# A nanobody against a Bacillales hydrogenase maturation protease

## The covered surface

The nanobody covers the C-terminal helix of its target, a hydrogenase maturation protease from Bacillales, along with the adjoining β-strands and a second helix. All structures and effects on binding described here are plausible estimates from computation, and none has been measured.

Target sequence: MKILVLGLGNRLMKDDGIGVELVEALLNEKYMDKEIEYAVGETDLNYCLDVIENRQYIIVIDAVMMGKQPGEASVLPLSELVRSKPGLSMHHLHFLDLLHQFGERKQGMLIGIEPFELDFHLGLSKGLKEQFKRILNDVMSILNQYKSN

Starting nanobody: DVQLVESGGGLVQPGGSLRLSCAASGRTFGIDLMGWFRQAPGKAREFVVAILRTGITVDAVSLEGRFTISRDNAKNTVYLQINSLRPEDTAVYYCASAEKNLFEFVLGTNPDIYWGQGTLVTVSS

Structure prediction before any mutation:
């Protein structure tokens, strides 16, 4: 099962960049796994469409507002996102439009990180920076479900 | 051999709450995924929610946050708190567990899933 892990978000909106930062950190660890590939999509919908086109299994990492504590992770099946019209962030709405094209052919999850702050400023909030290592470990524990041994 | 025993089902009124439990026993070493599915009369079994050993949850958005899963790793037990119950929540609720492969678990197609026998939840006046 080959999985594409795709980091979404806008670095210029504080914690909206968390998905990008997490995927970049995973890449920096040079974690080579036969079953897992990584891509940084940011907010580039055309690029994201290109990288997911021939992939059956997709994990999206992004900021999400689910009403949990800031820094907390939620995992949402992509099939639920395609069928529902949830009140998610702006770039989730655009990505959902793309998924309507591919939703029945794609399987996957959203790993959503609850933000502390969503304001125009380059880089993560102090709160999310302080929790970054723990959040990365949470994401890695989810990805371990799919690692080769 | 893993055995799953559900409890807590019953008859409740619309708007009420219910707490289901699922205790795992046997060879539980390596069980990372635990969760709940449900099957309403005349419908296919559908995924409700799951939780990893780390406490990270996997949610179905269509349930609008009314379903909360929690896990006690020391007791190998998961709990499902169901709030604001509606008649359409009437179903047999099944506990499920697996070691790995979250994609196949959510679809219910993972051949290594251990299933409980189910507990009936009925929501009516």
């Amino acid at each position: 099962m080959k999985i594409l892990v795709l980091g979404l978000g806008n670095r210029l909106m504080k914690d909206d960049g968390i998905g990008v930062e997490l995927v970049e950190a995973l890449l920096n660890e040079k974690y080579m796994d036969k079953e897992i590939e990584y891509a940084v999509g940011e907010t580039d919908l055309n690029y994201c469409l290109d990288v997911i086109e021939n992939r059956q299994y997709i994990i999206v990492i992004d900021a999400v507002m689910m009403g949990k504590q800031p820094g907390e992770a939620s995992v949402l099946p992509l099939s639920e996102l395609v069928r529902s019209k949830p009140g998610l962030s702006m770039h989730h709405l655009h990505f959902l439009d793309l998924l309507h094209q591919f939703g029945e052919r794609k399987q996957g999850m959203l790993i959503g990180i609850e933000p502390f702050e969503l304001d125009f400023h380059l880089g993560l909030s102090k709160g999310l920076k302080e929790q970054f290592k723990r959040i990365l470990n949470d994401v890695m524990s989810i990805l371990n479900q799919y690692k080769s041994n | 051999d893993v055995q799953l025993v559900e409890s807590g089902g019953g008859l409740v009124q619309p708007g009420g709450s219910l707490r289901l439990s699922c205790a795992a026993s046997g060879r539980t070493f390596g069980i990372d995924l635990m969760g709940w599915f449900r099957q309403a009369p005349g419908k296919a079994r559908e995924f409700v929610v799951a939780i990893l050993r780390t406490g990270i949850t996997v949610d179905a958005v269509s349930l609008e946050g009314r379903f909360t899963i929690s896990r006690d790793n020391a007791k190998n037990t998961v709990y499902l708190q169901i709030n604001s119950l509606r008649p359409e929540d009437t179903a047999v609720y099944y506990c499920a567990s697996a070691e790995k492969n979250l994609f196949e678990f959510v679809l219910g197609t993972n051949p290594d899933i251990y299933w409980g026998q189910g507990t009936l939840v009925t929501v009516s006046s």

Numbering runs sequentially along each chain and follows no antibody scheme. Initially, the binder's CDR2 pairs with the target's backbone at Val75, CDR3 lies across the target's Met109 and Tyr146, and CDR1 reaches the target's Gln145. Each step makes one or more swaps in the incumbent, the best binder so far, and is judged against it.

## CDR3 and the C-terminal helix

The first step puts aspartate in place of Leu102, and predicted affinity falls sharply. The leucine rests on the target's Met109 and Tyr146, whereas the variant finds no reliable binding position. A carboxylate is probably costly to bury against these largely nonpolar side chains.

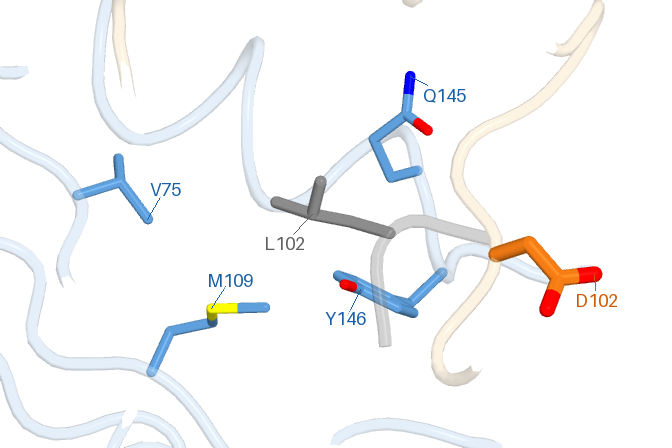
Aspartate in place of Leu102, overlaid on the earlier pose, with the old side chain gray, the new one orange and the target's Val75, Met109, Gln145 and Tyr146 blue. Each close-up shows one of several predicted models, with close polar atoms joined by dashes; the text counts only contacts that most of the models share.

Leucine in place of Asn101, with lysine in place of Leu107, comes out ahead in the prediction and becomes the incumbent. Leu101 keeps a backbone hydrogen bond to the target's Gln145 and adds contact with its Ser148, while Lys107 still lies against the target's Gln107. The binder's Leu102 gains a backbone bond to Gln145 but leaves Met109. A closer fit at the helix end may explain the gain, though neither swap is isolated.

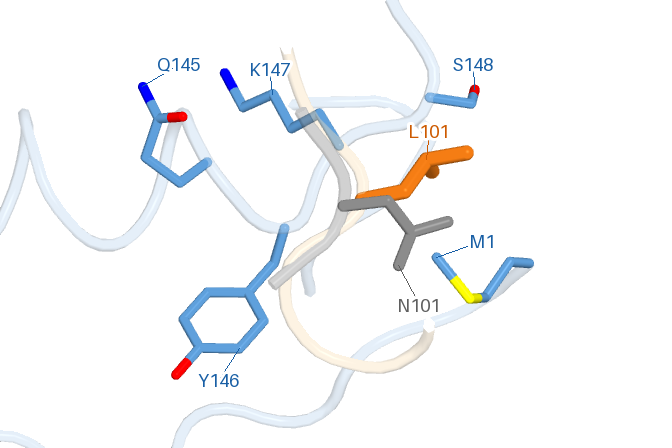
Leucine in place of Asn101, near the target's Gln145, Tyr146, Lys147 and Ser148.

## CDR2 and CDR3 across helix and sheet

Leucine in place of Ile56 is predicted to be severely damaging. The isoleucine sits on the target's Asp138 and Ile142, and its isomer yields no dependable pose. With size and hydrophobicity nearly unchanged, the β-branched shape seems to matter, perhaps for fitting the helix or stiffening CDR2.

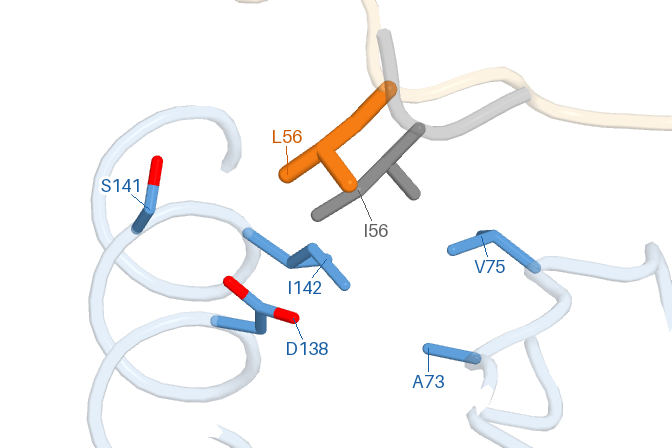
Leucine in place of Ile56, beside the target's Val75, Asp138, Ser141 and Ile142.

The next step combines leucine in place of Asp32, asparagine in place of Thr57, methionine in place of Val58 and tyrosine in place of Leu101, for a large predicted loss. The original residues link the binder to the target's Gln145, Lys68, Val75 and Ser148. No convincing complex forms, so the damage cannot be traced to one site.

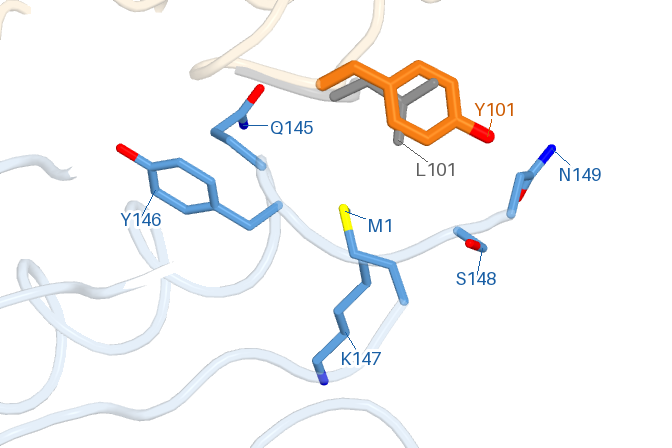
Tyrosine in place of Leu101, near the target's Gln145, Lys147, Ser148 and Asn149.

Predicted affinity falls with glutamine in place of Leu33, aspartate in place of Thr57, leucine in place of Phe103 and isoleucine in place of Val106. Gln33 hydrogen-bonds to the target's Gln145, Asp57 forms a salt bridge with its Lys68, and Ile106 stays on its Met109. Leu103, however, misses the target's Ile59 and Met109, and the binder's Leu52 leaves Ile142. The new polar bonds may not repay the lost nonpolar packing.

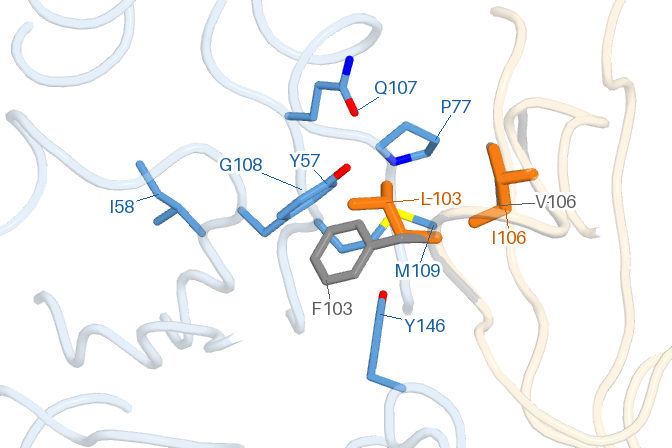
Leucine in place of Phe103 and isoleucine in place of Val106, with the target's Tyr57, Gln107, Met109 and Tyr146.

Leucine in place of Val58, together with tyrosine in place of Leu101, is expected to hurt badly. The valine had covered the target's Val75 and the leucine its Ser148, but the variant cannot be placed with confidence. Both replacements are larger, and either could crowd the interface.

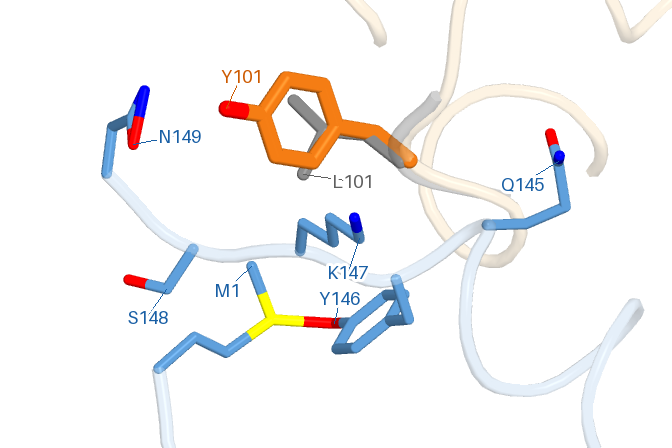
Tyrosine in place of Leu101, with the target's Met1 and its residues Gln145 to Asn149.

Glutamine in place of Leu52, asparagine in place of Ile56, tyrosine in place of Leu102 and isoleucine in place of Phe103 come out far behind in the prediction. All four original side chains touch the target's C-terminal helix, and no trustworthy pose survives. Putting two amides over the target's Ile142 is one plausible cause.

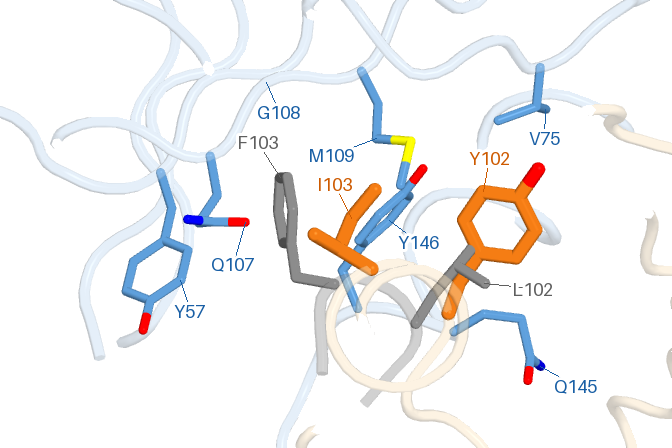
Isoleucine in place of Phe103 and tyrosine in place of Leu102, overlaid on the earlier pose by the target's Tyr57, Met109, Gln145 and Tyr146.

Serine in place of Leu102 and histidine in place of Phe103 are predicted to be tolerated, with no clear gain, so the incumbent stays. Ser102 only grazes the target's Asn149, and His103 keeps just its Gln107. Meanwhile, the binder's Leu101 reaches Met109, and its Val58 and Val106 meet the target's Pro77. This repacking may compensate, but the contacts do not fully explain so mild an outcome.

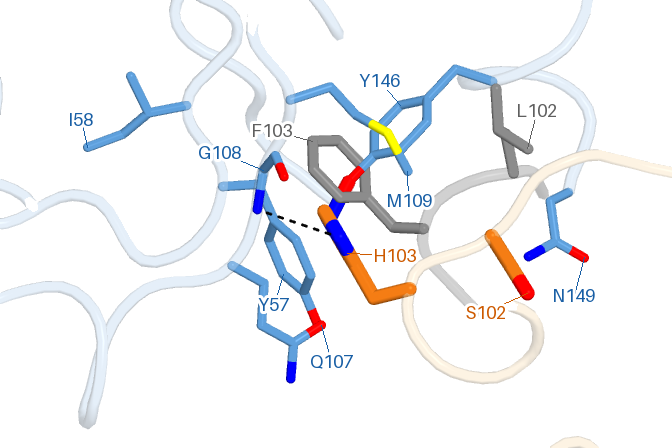
Histidine in place of Phe103 and serine in place of Leu102, near the target's Tyr57, Gln107, Tyr146 and Asn149.

## The strand edge and the CDR3 patch

With glycine in place of Asp59, predicted affinity rises, and this variant becomes the incumbent. The aspartate's starting salt bridge to the target's Lys68 is already absent by this stage, and glycine keeps the backbone bond to its Val75. The binder's Ala60 gains a backbone bond to the target's Glu80 and its Leu63 reaches Met66, although its Val61 loses several contacts. Shedding the side chain may let this segment settle better, or relieve repulsion from Glu80.

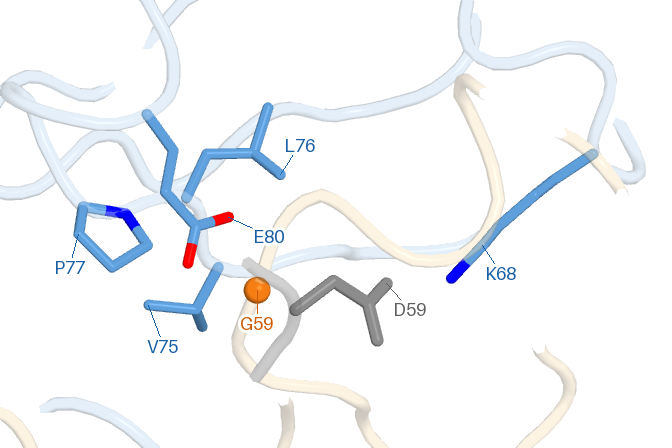
Glycine in place of Asp59, beside the target's Lys68, Val75, Leu76 and Glu80.

Tyrosine in place of Ile56 and tryptophan in place of Phe103 bring a steep predicted loss. The isoleucine had fitted against the target's Asp138 and Ile142, and the phenylalanine among its Ile3, Tyr57, Ile59, Met109 and Tyr146. The variant has no credible pose, and either bulky ring could be responsible.

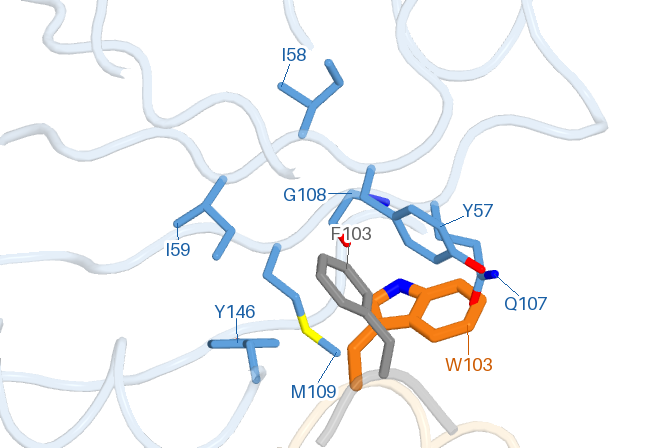
Tryptophan in place of Phe103, overlaid on the earlier pose among the target's Tyr57, Ile59, Met109 and Tyr146.

Aspartate in place of Gly59, with proline in place of Leu101, lowers predicted affinity greatly. Asp59 forms a salt bridge with the target's Lys68, but the binder's Ala60 loses its bond to Glu80. Pro101 only brushes the target's Gln145, giving up both the backbone bond there and the contact with Ser148. Proline lacks an amide hydrogen and constrains the loop, which probably adds to the cost of restoring aspartate.

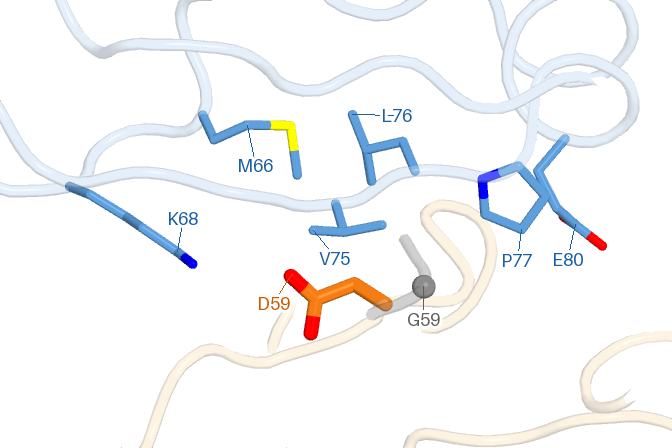
Aspartate in place of Gly59, with the target's Met66, Lys68, Val75 and Glu80.

On its own, tyrosine in place of Leu101 comes out behind in the prediction. It keeps the leucine's contacts with the target's Gln145 and Ser148, yet the binder's Asp32 loses its hydrogen bond to Gln145 and its Leu63 leaves Met66. The ring may shift the binder without adding useful contact.

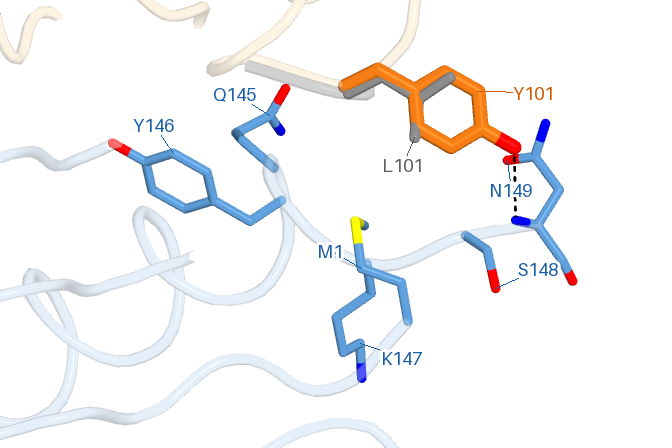
Tyrosine in place of Leu101, beside the target's Gln145, Tyr146 and Ser148.

Glutamate in place of Asp32 and leucine in place of Phe103 are together expected to hurt. Glu32 touches the target's Gln145 without hydrogen-bonding to it. Of the phenylalanine's broad patch on the target, Leu103 retains only Tyr57 and Tyr146, and the binder's Ala60 also leaves Glu80. Leucine appears too small to span this patch, though it is not tested alone.

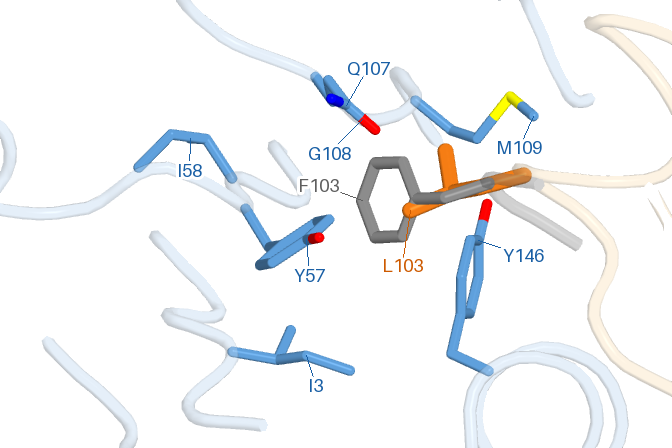
Leucine in place of Phe103, near the target's Ile3, Tyr57, Met109 and Tyr146.

## The rim and the central contacts

Serine in place of Gly30 leaves predicted affinity essentially unchanged and is not retained. Neither residue makes lasting contact with the target, so this CDR1 position probably has room for a small side chain.

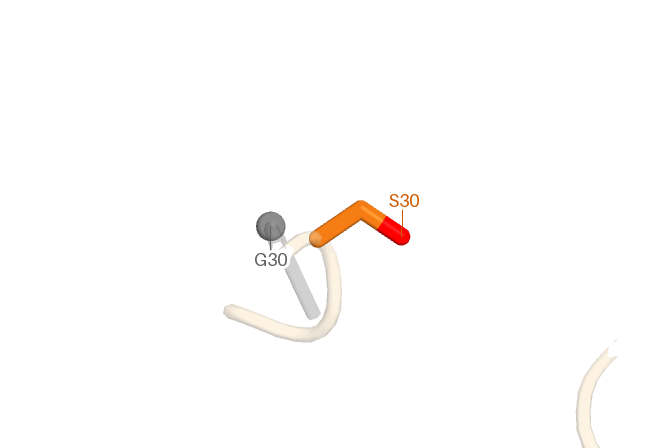
Serine in place of Gly30, with no target residue near enough to be drawn.

Serine in place of Phe29, asparagine in place of Asp32, serine in place of Thr54 and aspartate in place of Gly59 produce a predicted loss. Position 29 stays clear of the target, Ser54 gives up a faint contact with its Ser141, and Asn32 lacks the hydrogen bond to its Gln145. With Asp59 back, the binder loses the Ala60 bond to Glu80 and the Leu63 contact with Met66. This reverses what glycine brought, making aspartate a likely contributor.

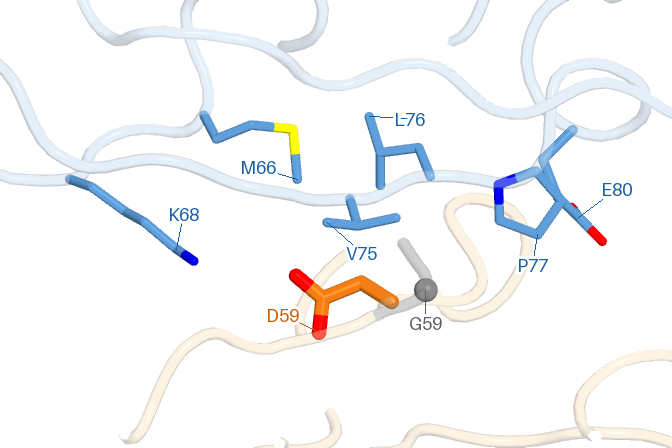
Aspartate in place of Gly59, near the target's Met66, Val75, Pro77 and Glu80.

Predicted affinity drops heavily with tryptophan in place of Leu52, methionine in place of both Ile56 and Val58, and isoleucine in place of Leu101. The three CDR2 residues had formed a compact cluster over the target's Val75 and Ile142, and the variant has no well-defined pose. Longer, bulkier side chains may not fit between strand and helix.

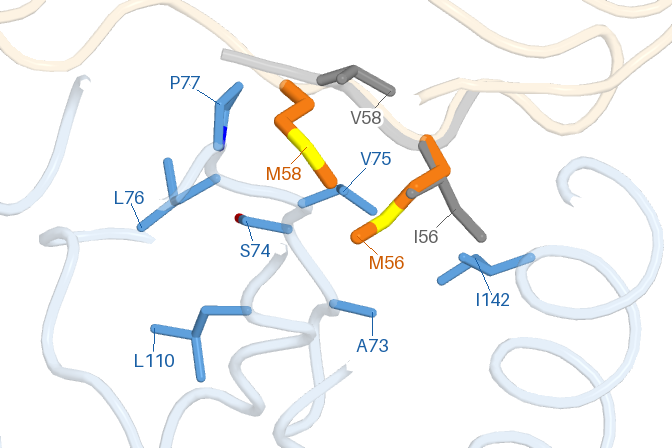
Methionine in place of Ile56 and Val58, overlaid on the earlier pose by the target's Ala73, Val75, Pro77 and Ile142.

Methionine in place of Ile56, with asparagine in place of Phe103, is predicted to be very damaging. The pair removes both the branched side chain on the target's Ile142 and the ring by its Met109 and Tyr146, leaving no reliable complex. Their shares of the loss cannot be separated.

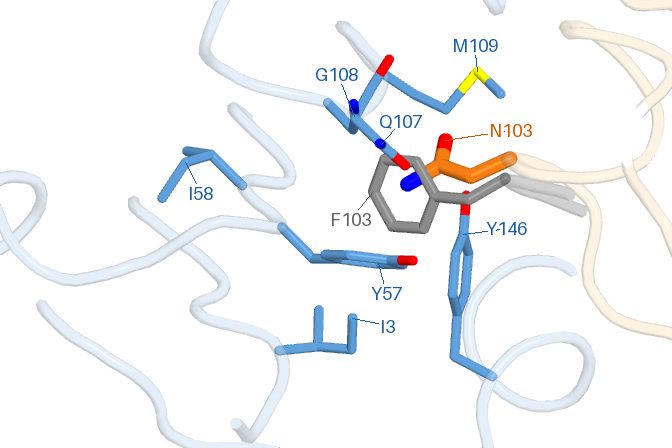
Asparagine in place of Phe103, among the target's Ile3, Tyr57, Met109 and Tyr146.

Asparagine in place of Asp32, arginine in place of Gly55, leucine in place of Lys107 and serine in place of Asp112 are predicted to be advantageous and give a new incumbent. Leu107 lies against the target's Gln107, which the lysine had come to touch only lightly. The binder's Val61 gains the target's Leu76 and Pro86 and a backbone bond to Glu80. Asn32 hardly meets the target's Gln145, and Arg55 and Ser112 make no persistent contact. Improved packing or a less negative binder could help, but no single swap can be credited.

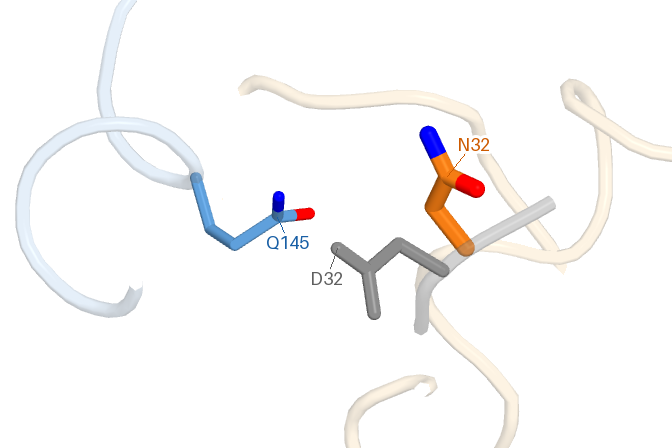
Asparagine in place of Asp32, beside the target's Gln145.

## What the surface asks of a binder

This incumbent is the best design overall, differing from the start by Asn32, Arg55, Gly59, Leu101 and Ser112. It comes out far ahead of the start in the prediction, with moderate confidence in its interface.

Final nanobody: DVQLVESGGGLVQPGGSLRLSCAASGRTFGINLMGWFRQAPGKAREFVVAILRTRITVGAVSLEGRFTISRDNAKNTVYLQINSLRPEDTAVYYCASAEKLLFEFVLGTNPSIYWGQGTLVTVSS

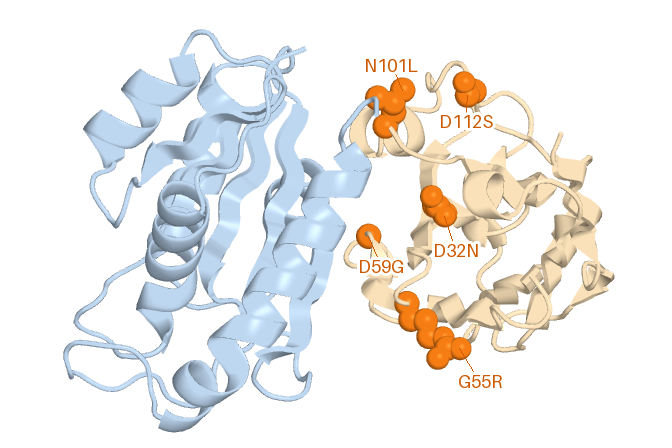
The final complex, with the target pale blue, the binder pale orange and the side chains that differ from the start as orange spheres.

In CDR2, the predictions favor backbone pairing of residues 57 and 59 with the target's Val75, glycine at 59, and backbone bonds from the following residues to the target's Glu80. Compact hydrophobic side chains at binder positions 52, 56 and 58 cover the target's Ile142 and Val75. Isoleucine at 56 appears especially important, since every variant replacing it suffers a large predicted loss.

In CDR3, they favor leucines at 101 and 102, with backbone bonds to the target's Gln145, and phenylalanine at 103 spanning the target's Tyr57, Met109 and Tyr146. Serine and histidine at 102 and 103 are tolerated as a pair, so that arrangement is not the only option. The predictions argue against aspartate at 102, tyrosine at 101 and probably proline there, and added bulk in the CDR2 cluster. Nor do they reward variants that gain a salt bridge to the target's Lys68 while giving up packing or backbone bonds.